Researcher: The target is a mycothiol-dependent maleylpyruvate isomerase metal-binding domain-containing protein from Actinomycetes, with this sequence: MDGLEMATAERTDLADLLETLTPGQWEAPSLCQGWRVRDVVAHVMSFDGVSLLGMFRRAIRGRILHINQVGVDELASLTTEQLLHRLRAHLRPQGLATTFGGRLALLDVTIHHQDIRRPLGMPRQIPAERLRCVLGASLCSPELPAWRLARGIRLAPTDLDWSHGSGPELTGPAEAVLMAITGRRSAIGELAGPGQPVLAGRLGR

The starting design is a 71-residue minibinder: MEEEEEEEENLKLLLRVLFFVFGKNLKDKGTYEKIKRIIEKIFYLSKSKERKEIALSYISWIEYIYKEENR

Co-folded model of the target and the binder:
Amino acid sequence: MDGLEMATAERTDLADLLETLTPGQWEAPSLCQGWRVRDVVAHVMSFDGVSLLGMFRRAIRGRILHINQVGVDELASLTTEQLLHRLRAHLRPQGLATTFGGRLALLDVTIHHQDIRRPLGMPRQIPAERLRCVLGASLCSPELPAWRLARGIRLAPTDLDWSHGSGPELTGPAEAVLMAITGRRSAIGELAGPGQPVLAGRLGR
Amino acid sequence: MEEEEEEEENLKLLLRVLFFVFGKNLKDKGTYEKIKRIIEKIFYLSKSKERKEIALSYISWIEYIYKEENR
Repeated sequence: MDGLEMATAERTDLADLLETLTPGQWEAPSLCQGWRVRDVVAHVMSFDGVSLLGMFRRAIRGRILHINQVGVDELASLTTEQLLHRLRAHLRPQGLATTFGGRLALLDVTIHHQDIRRPLGMPRQIPAERLRCVLGASLCSPELPAWRLARGIRLAPTDLDWSHGSGPELTGPAEAVLMAITGRRSAIGELAGPGQPVLAGRLGR
Repeated sequence: MEEEEEEEENLKLLLRVLFFVFGKNLKDKGTYEKIKRIIEKIFYLSKSKERKEIALSYISWIEYIYKEENR
């Protein structure tokens, strides 16, 4: 399954979750500081229709604010029903989101899907092929902290046929490894091994 | 607002725009080599250590993508 197909499947799984949420859950905090569930959804959708001129406009507006927040602000007037409808109409990524064989879209939606599920207490199993792809790509992405946070640590999740790197070993659920190396401190307590305090120290800064 | 942080964010945005134009075709060797040469030129012309590191990270990223698309 290629990156665009995986991103489509992940967006589908996200839409299925969102269909079940109460209005209060849509307004609940996510793992992204300052973003509610609805704001995370708006972010996931923010690049699909963006033209090259739209990217420059966002850069001008985002001079003081982070570029991701500019995309969220542009969709802030939509209702949660409109956000869900938009996601279901764009399950296959389009525009900017197709870049790198869909891996940018896949990384973004997979990590942010977990930013929603974790605070709501709604765990899931991420398909192994998708999780291996997301872990591998996240460690190479210049947009994510994973390559810095995981430097000199051997990643050896307990529930995935995958490993990466060398040094003090970090073990535990593969989803928790992903969330920790992408900066989500709340996942560190699920991990173990001599690499755990190294990563925890990096996350505490 | 920190000027160094803004310059780094502007470089990242510029590289994202470049990859919007060319990133769909990174499986093609000619496209990959063309983009790589552009980023290498950005690296060579960059005056700050931080901008050089950003350029290198994008070179590593496109190499990863190229390899994955051609496996």

Where does it sit?

Modeller: All structures and binding effects here are computed, and none is measured. The binder's first helix lies against a largely hydrophobic target patch that includes Leu52, Met55 and Leu96. Its third helix covers the target's Gly136, Ala137 and Cys140 to Pro142. Both helices meet the target's Phe100, and salt bridges reach its Arg103 and Glu143. The starting design is our first incumbent, the best so far, against which a variant is judged.

Researcher: If we make E6R, L13I, F19L and Y64W, do we lose affinity?

Modeller: Yes, predicted affinity falls. Binder Glu6, Leu13 and Phe19 in helix 1 originally meet target Arg63, Ala59 and Phe100, respectively, while Tyr64 in helix 3 covers target Gly136, Ala137 and Cys140. The variant has no reliable placement, so its contacts cannot single out a cause.

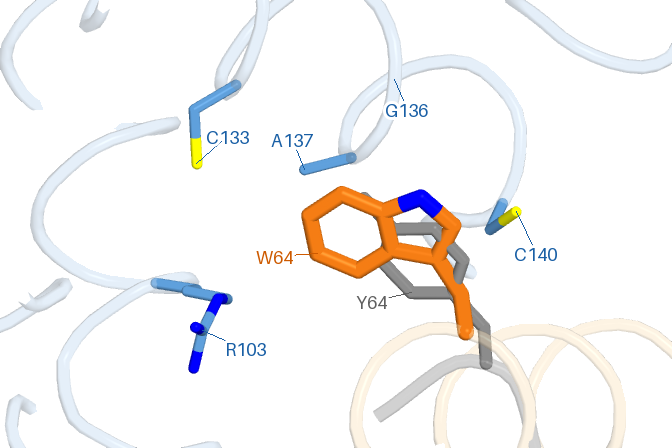
Y64W, with the old side chain gray, the new one orange, and target residues including Gly136, Ala137 and Cys140 blue. Dashes in these pictures mark polar contacts in a single prediction; a bond that most other predictions lack is treated as absent in the text.

Researcher: Should S60R be considered a gain-of-binding variant?

Modeller: Yes, it is predicted to gain binding and becomes the incumbent. Binder Ser60 in helix 3 makes no lasting contact, whereas arginine reaches target Trp147. Its length and flat, charged tip plausibly suit an aromatic ring.

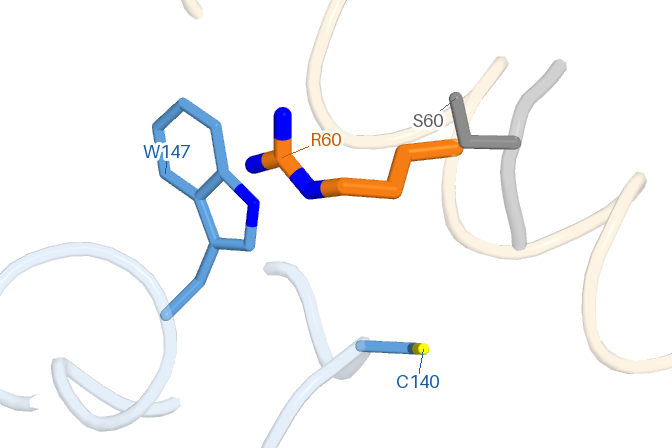
S60R with target Cys140 and Trp147.

Researcher: Should Y64K be avoided?

Modeller: Yes, predicted binding drops sharply. Binder Tyr64 covers three small target residues and hydrogen-bonds to the backbone of one, Ala137. With lysine, the complex cannot be modelled confidently. A flexible, charged chain probably replaces neither the ring's flat surface nor its well-placed hydroxyl.

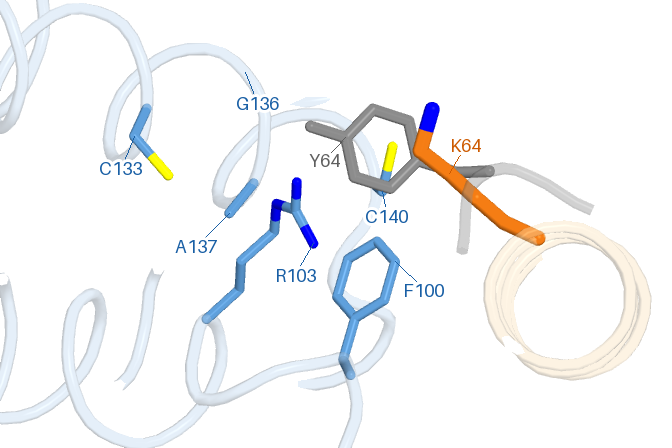
Y64K with target residues including Gly136, Ala137 and Cys140.

Researcher: If we make V17M and E69L, do we lose affinity?

Modeller: No, we gain it in the prediction, and both are carried forward. In helix 1, Val17 rests on target Met55, while methionine only brushes target Leu52 and Phe56. In helix 3, Leu69 gives up the glutamate's salt bridge to target Arg103 for glancing contacts. Neither obviously explains the gain, though binder Phe20 shifts from target Leu52 and Gly95 onto Met55 and Leu104, so the interface may settle better.

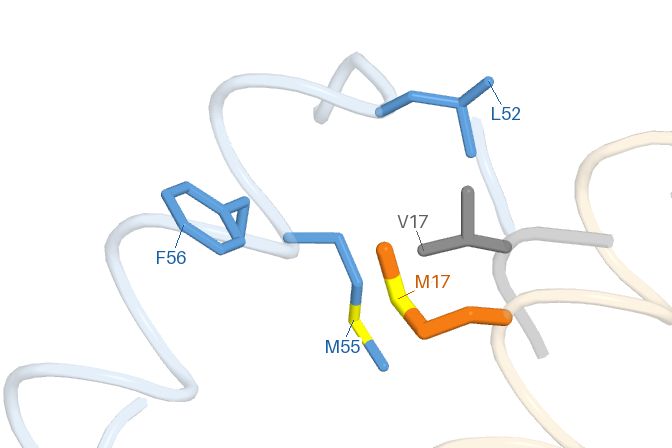
V17M with target Leu52, Met55 and Phe56.

Researcher: Should F20V with G23L be considered a gain-of-binding variant?

Modeller: No, it loses a great deal of predicted binding. Binder Phe20 nestles among target Met55, Leu96, Thr99 and Leu104, whereas valine merely grazes Leu52 and Met55. Leu23, late in helix 1, takes over Thr99 and Leu104, but binder Phe19 and Leu26 come away from target Phe100. Lost bulk at 20, added bulk at 23, or both could be responsible.

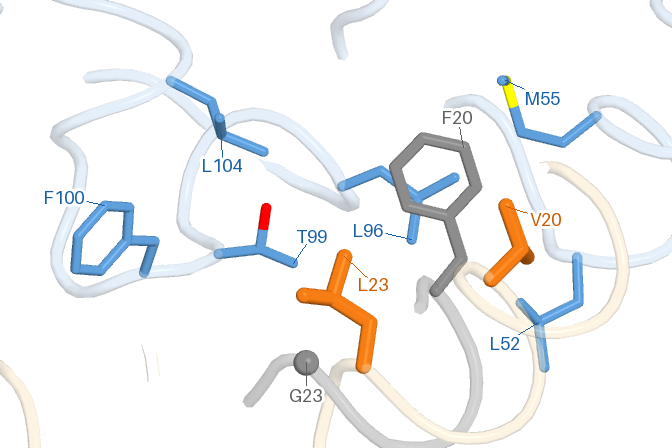
F20V and G23L with target residues including Met55, Leu96, Thr99 and Leu104.

Researcher: Should the combination of L13F, R60Y, W61F and L69I be avoided?

Modeller: Yes, modelled binding drops steeply. It replaces binder Leu13, against target Ala59 and Ile64, the lightly engaged Leu69, and two helix 3 neighbours: Arg60, against target Cys140 and Trp147, and Trp61, spanning target Phe100, Ala137 and Cys140 to Pro142. No dependable arrangement emerges, so the blame cannot be divided.

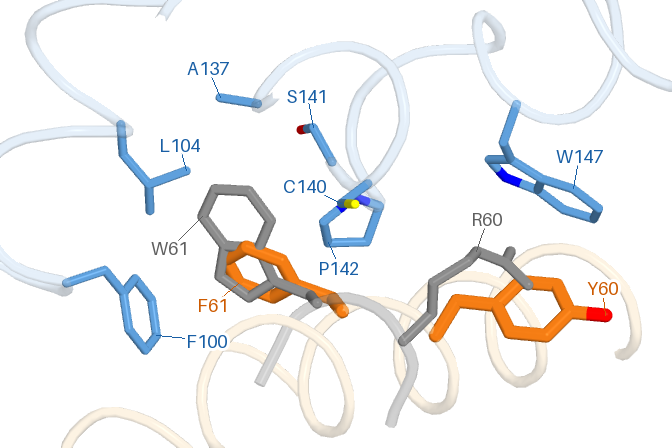
W61F and R60Y with target residues including Phe100, Cys140, Pro142 and Trp147.

Researcher: If we make R60F alone, do we lose affinity?

Modeller: Yes, predicted affinity falls a long way. Arginine lies against target Cys140 and Trp147, but phenylalanine holds neither. Binder Phe20 also leaves target Thr99. The site seems to need arginine's reach or charged tip, which a rigid ring cannot supply.

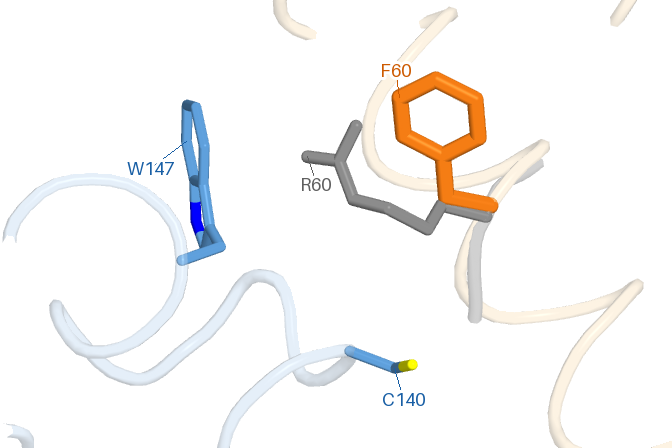
R60F with target Cys140 and Trp147.

Researcher: Should Y64F with L69I be considered a gain-of-binding variant?

Modeller: No, the predicted loss is large. Phe64 covers the same target residues as tyrosine but has no hydroxyl to bond with the Ala137 backbone. Ile69 loses leucine's faint contacts, and binder Phe20 slips off target Thr99 and Leu104. The missing hydrogen bond is a reasonable suspect, though it is not isolated.

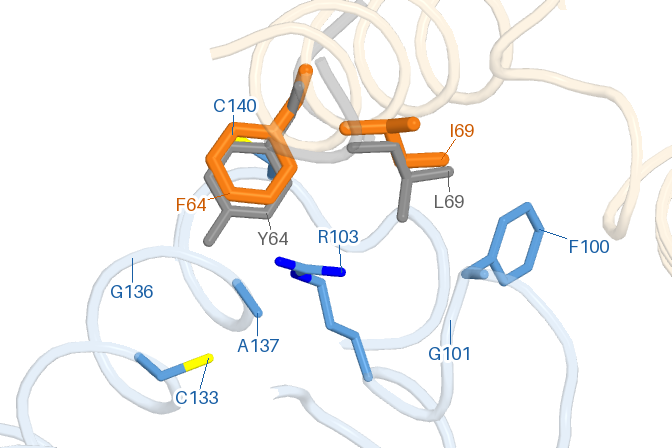
Y64F and L69I with target residues including Arg103, Gly136, Ala137 and Cys140.

Researcher: Should E9D with S57A be avoided?

Modeller: Yes, binding is expected to drop. In helix 1, Glu9 touches target Leu65, which the shorter aspartate no longer holds. In helix 3, Ala57 keeps serine's contact with target Pro142 and adds Trp147, while binder Arg60 loses target Cys140. The added contact does not appear to offset what is lost.

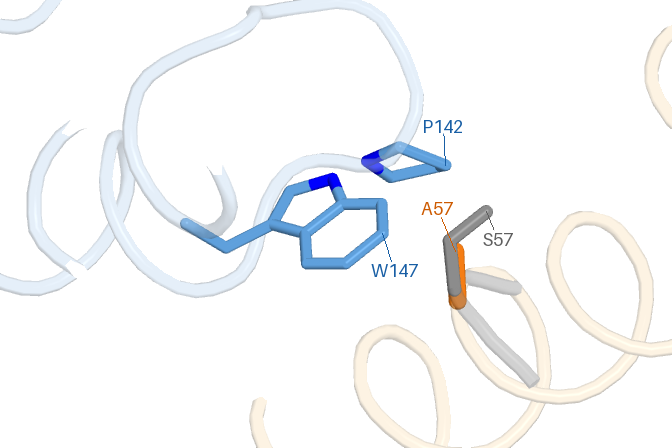
S57A with target Pro142 and Trp147.

Researcher: If we make K12R and K24Q, do we lose affinity?

Modeller: No, predicted affinity rises, giving a new incumbent. Position 12 in helix 1 stays clear of the target either way. In the following loop, Lys24 only skims the target, whereas glutamine hydrogen-bonds to its Gly95 backbone and Thr98. An amide that both donates and accepts hydrogen bonds suits this polar edge and is the likelier contributor, although the two substitutions come together.

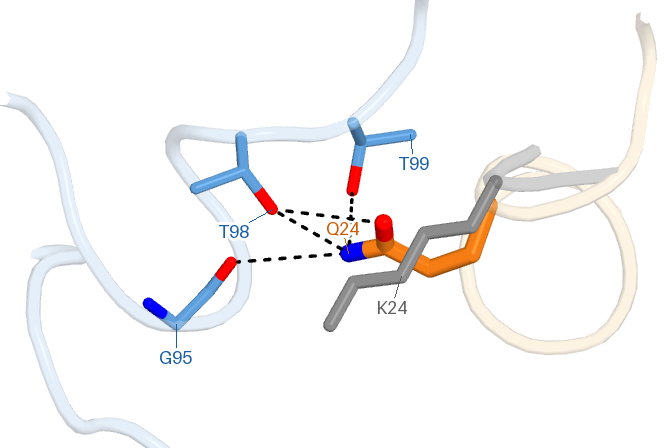
K24Q with target Gly95, Thr98 and Thr99.

Researcher: Should F20E, E53Y, S57F and I65V together be considered a gain-of-binding variant?

Modeller: No, they lose much of the predicted binding. Glu20 keeps target Leu96 and hydrogen-bonds to Thr99, but abandons Leu52 and Met55, and a charge is probably costly in so greasy a spot. In helix 3, Tyr53 newly grazes target Trp147, Phe57 trades target Pro142 for Trp147, and Val65 keeps target Phe100 but loses Arg103. Several of these could contribute.

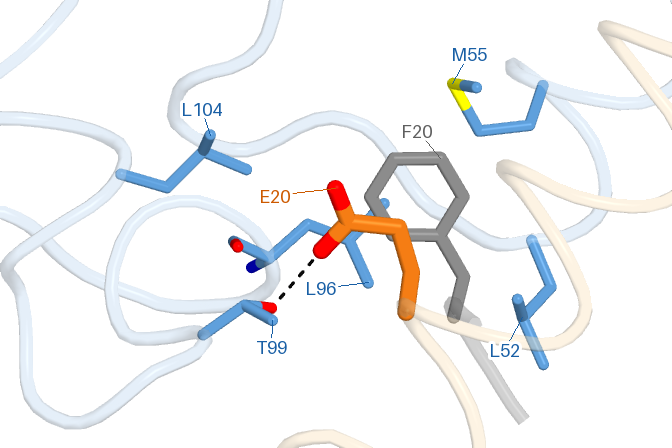
F20E with target residues including Leu52, Met55, Leu96 and Thr99.

Researcher: Should L13I with R16F be avoided?

Modeller: Not necessarily; it is about neutral in the prediction, and the incumbent stays. Residue 13 moves from target Ala59 to Ile64. Nearby in helix 1, Phe16 exchanges arginine's salt bridge with target Glu143 for contact with target Phe47, Met55, Ile64 and Ile67. The hydrophobic gain may roughly balance the lost charge pair.

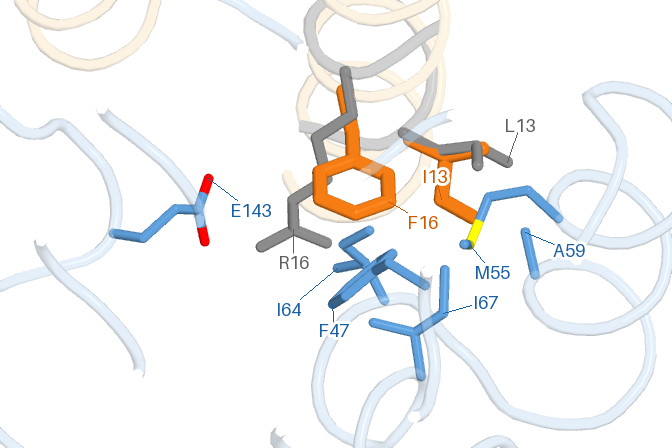
R16F and L13I with target residues including Phe47, Met55, Ile64 and Glu143.

Researcher: If we make R60K and I65V, do we lose affinity?

Modeller: Yes, computed affinity falls. Lys60 keeps the positive charge yet loses target Trp147, suggesting that arginine's shape matters to that contact. Val65, one carbon smaller than isoleucine, again holds target Phe100 without reaching Arg103. Either loss could account for the result.

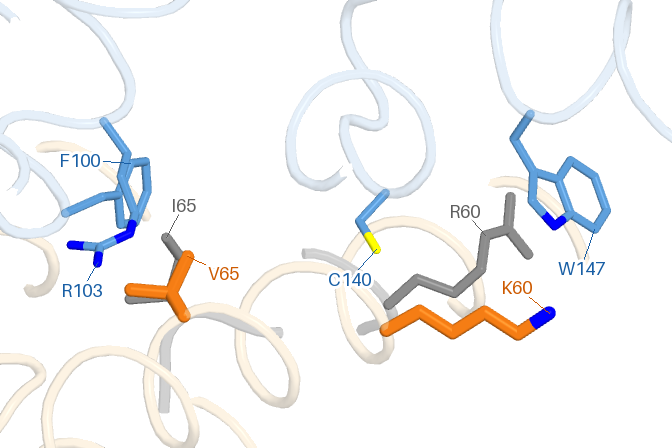
I65V and R60K with target Phe100, Arg103, Cys140 and Trp147.

Researcher: Should F20D with Y58L be considered a gain-of-binding variant?

Modeller: No, predicted binding is far weaker. Aspartate puts a short, charged group where binder Phe20 meets target Leu52, Met55 and Leu96. In helix 3, Tyr58 leans on target Pro142 and hydrogen-bonds to Glu143, a bond leucine cannot make. Both look chemically costly, but the variant's position is too uncertain to show new contacts.

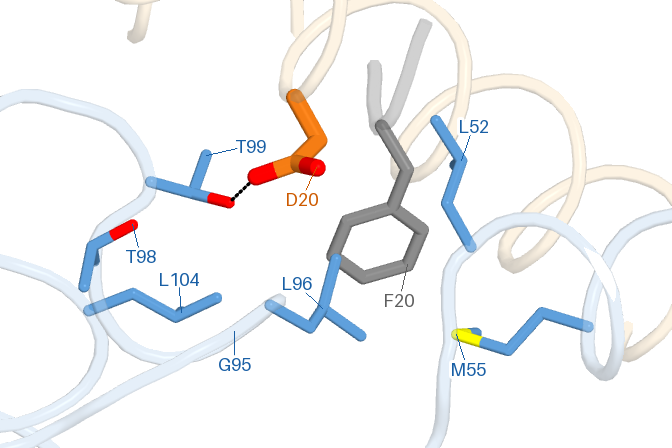
F20D with target residues including Leu52, Met55 and Leu96.

Researcher: Should the set L13I, F19N, E33L and E63K be avoided?

Modeller: No, it boosts predicted binding and becomes the incumbent. Residue 13 moves from target Ala59 to Arg63, and Asn19 still touches target Phe100 despite losing the ring. Positions 33 in helix 2 and 63 in helix 3 make no lasting contact before or after. Binder Met17 takes up target Met55 as Phe20 shifts from it to Thr99. These modest changes do not clearly explain the gain.

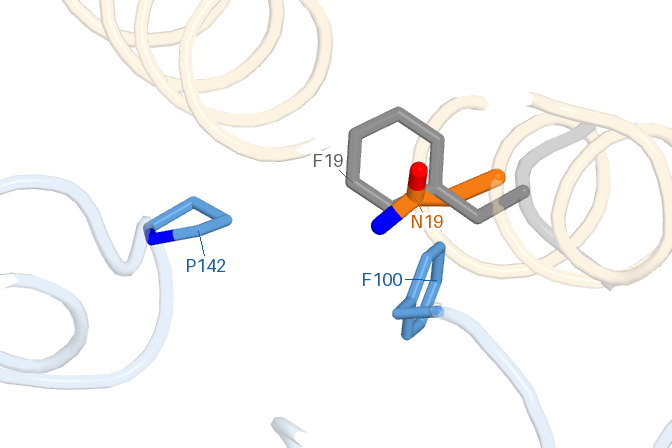
F19N with target Phe100 and Pro142.

Researcher: If we make N10F, R16H, E53M and R60K, do we lose affinity?

Modeller: Yes, modelled affinity falls heavily. Phe10 forfeits asparagine's hydrogen bond to target Arg63, and binder Glu6 and Ile13 lose that residue too. His16 reduces the salt bridge with target Glu143 to a hydrogen bond. Met53 sits more firmly than glutamate against target Trp147, but Lys60 lets go of it. The losses probably add up.

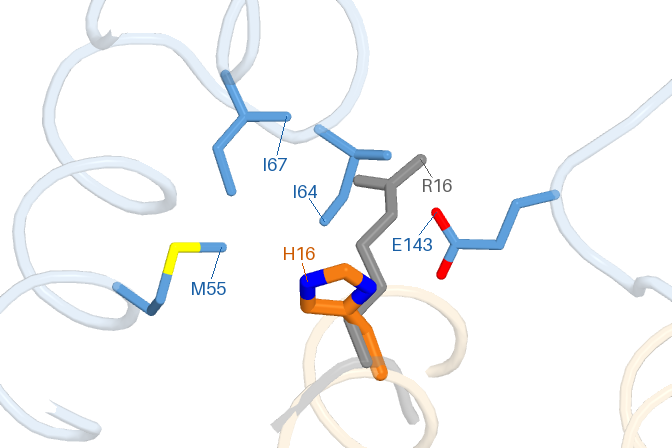
R16H with target Met55, Ile64, Ile67 and Glu143.

Researcher: Should G23I with W61F be considered a gain-of-binding variant?

Modeller: No, it is predicted to bind far less well. Binder Gly23 forms a backbone-to-backbone hydrogen bond with target Phe100, while isoleucine instead contacts Thr99, perhaps holding the backbones apart. Phe61 keeps target Ser141 and Pro142 and adds Leu104, but loses tryptophan's contacts with Phe100, Ala137 and Cys140. Both substitutions loosen the hold on Phe100, and their effects cannot be separated.

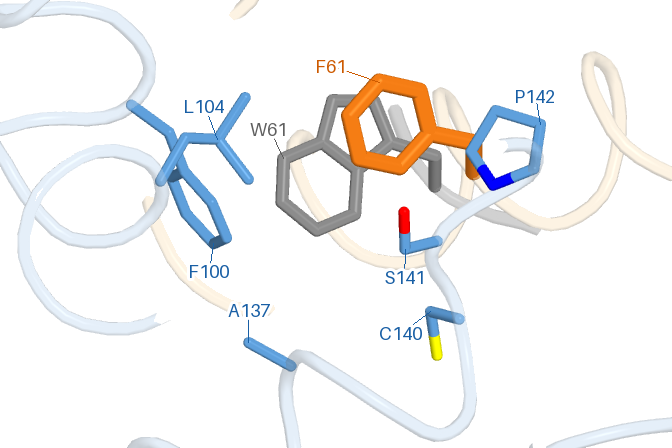
W61F with target residues including Phe100, Leu104, Cys140 and Pro142.

Researcher: Which design is best overall?

Modeller: The incumbent carrying K12R, L13I, V17M, F19N, K24Q, E33L, S60R, E63K and E69L. It has a confidently modelled interface and far better predicted binding than the start. Its sequence is: MEEEEEEEENLRILLRMLNFVFGQNLKDKGTYLKIKRIIEKIFYLSKSKERKEIALSYIRWIKYIYKELNR

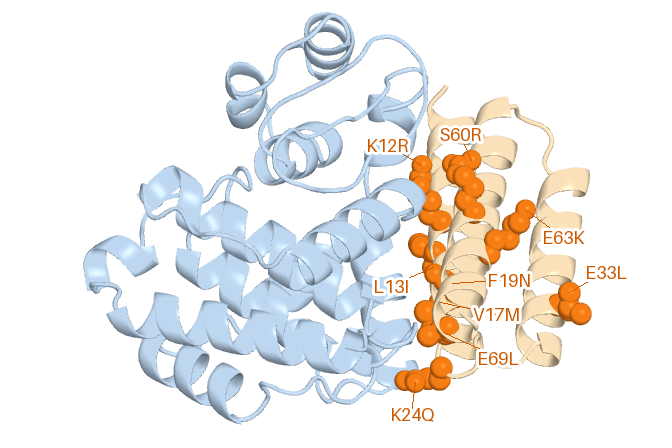
The final complex, with the target pale blue, the binder pale orange and side chains that differ from the start as orange spheres.

Researcher: What does this target want from a binder?

Modeller: The predictions favor an aromatic core: binder Phe20 against target Leu96 and Leu104, Trp61 bridging target Phe100 and Pro142, and Tyr58 and Tyr64 offering hydroxyls to target Glu143 and the Ala137 backbone. Around it they favor Arg60 against target Trp147, Met17 against Met55 and Phe56, and Ile65 against Phe100 and Arg103. Binder Gly23 allows a close backbone approach, and Gln24 hydrogen-bonds to the target's Thr98 and Thr99. At the edges, binder Glu6 and Asn10 pair with target Arg63, Arg16 with Glu143, and Glu68 with Arg103, though position 16 can also accommodate phenylalanine.

The predictions argue most directly against lysine at binder position 64 and phenylalanine at 60, since each is tested alone. From combined substitutions, they also disfavor small or acidic residues at 20, bulk at 23, lysine at 60, a smaller ring at 61, valine at 65, and replacing either Tyr58 or Tyr64.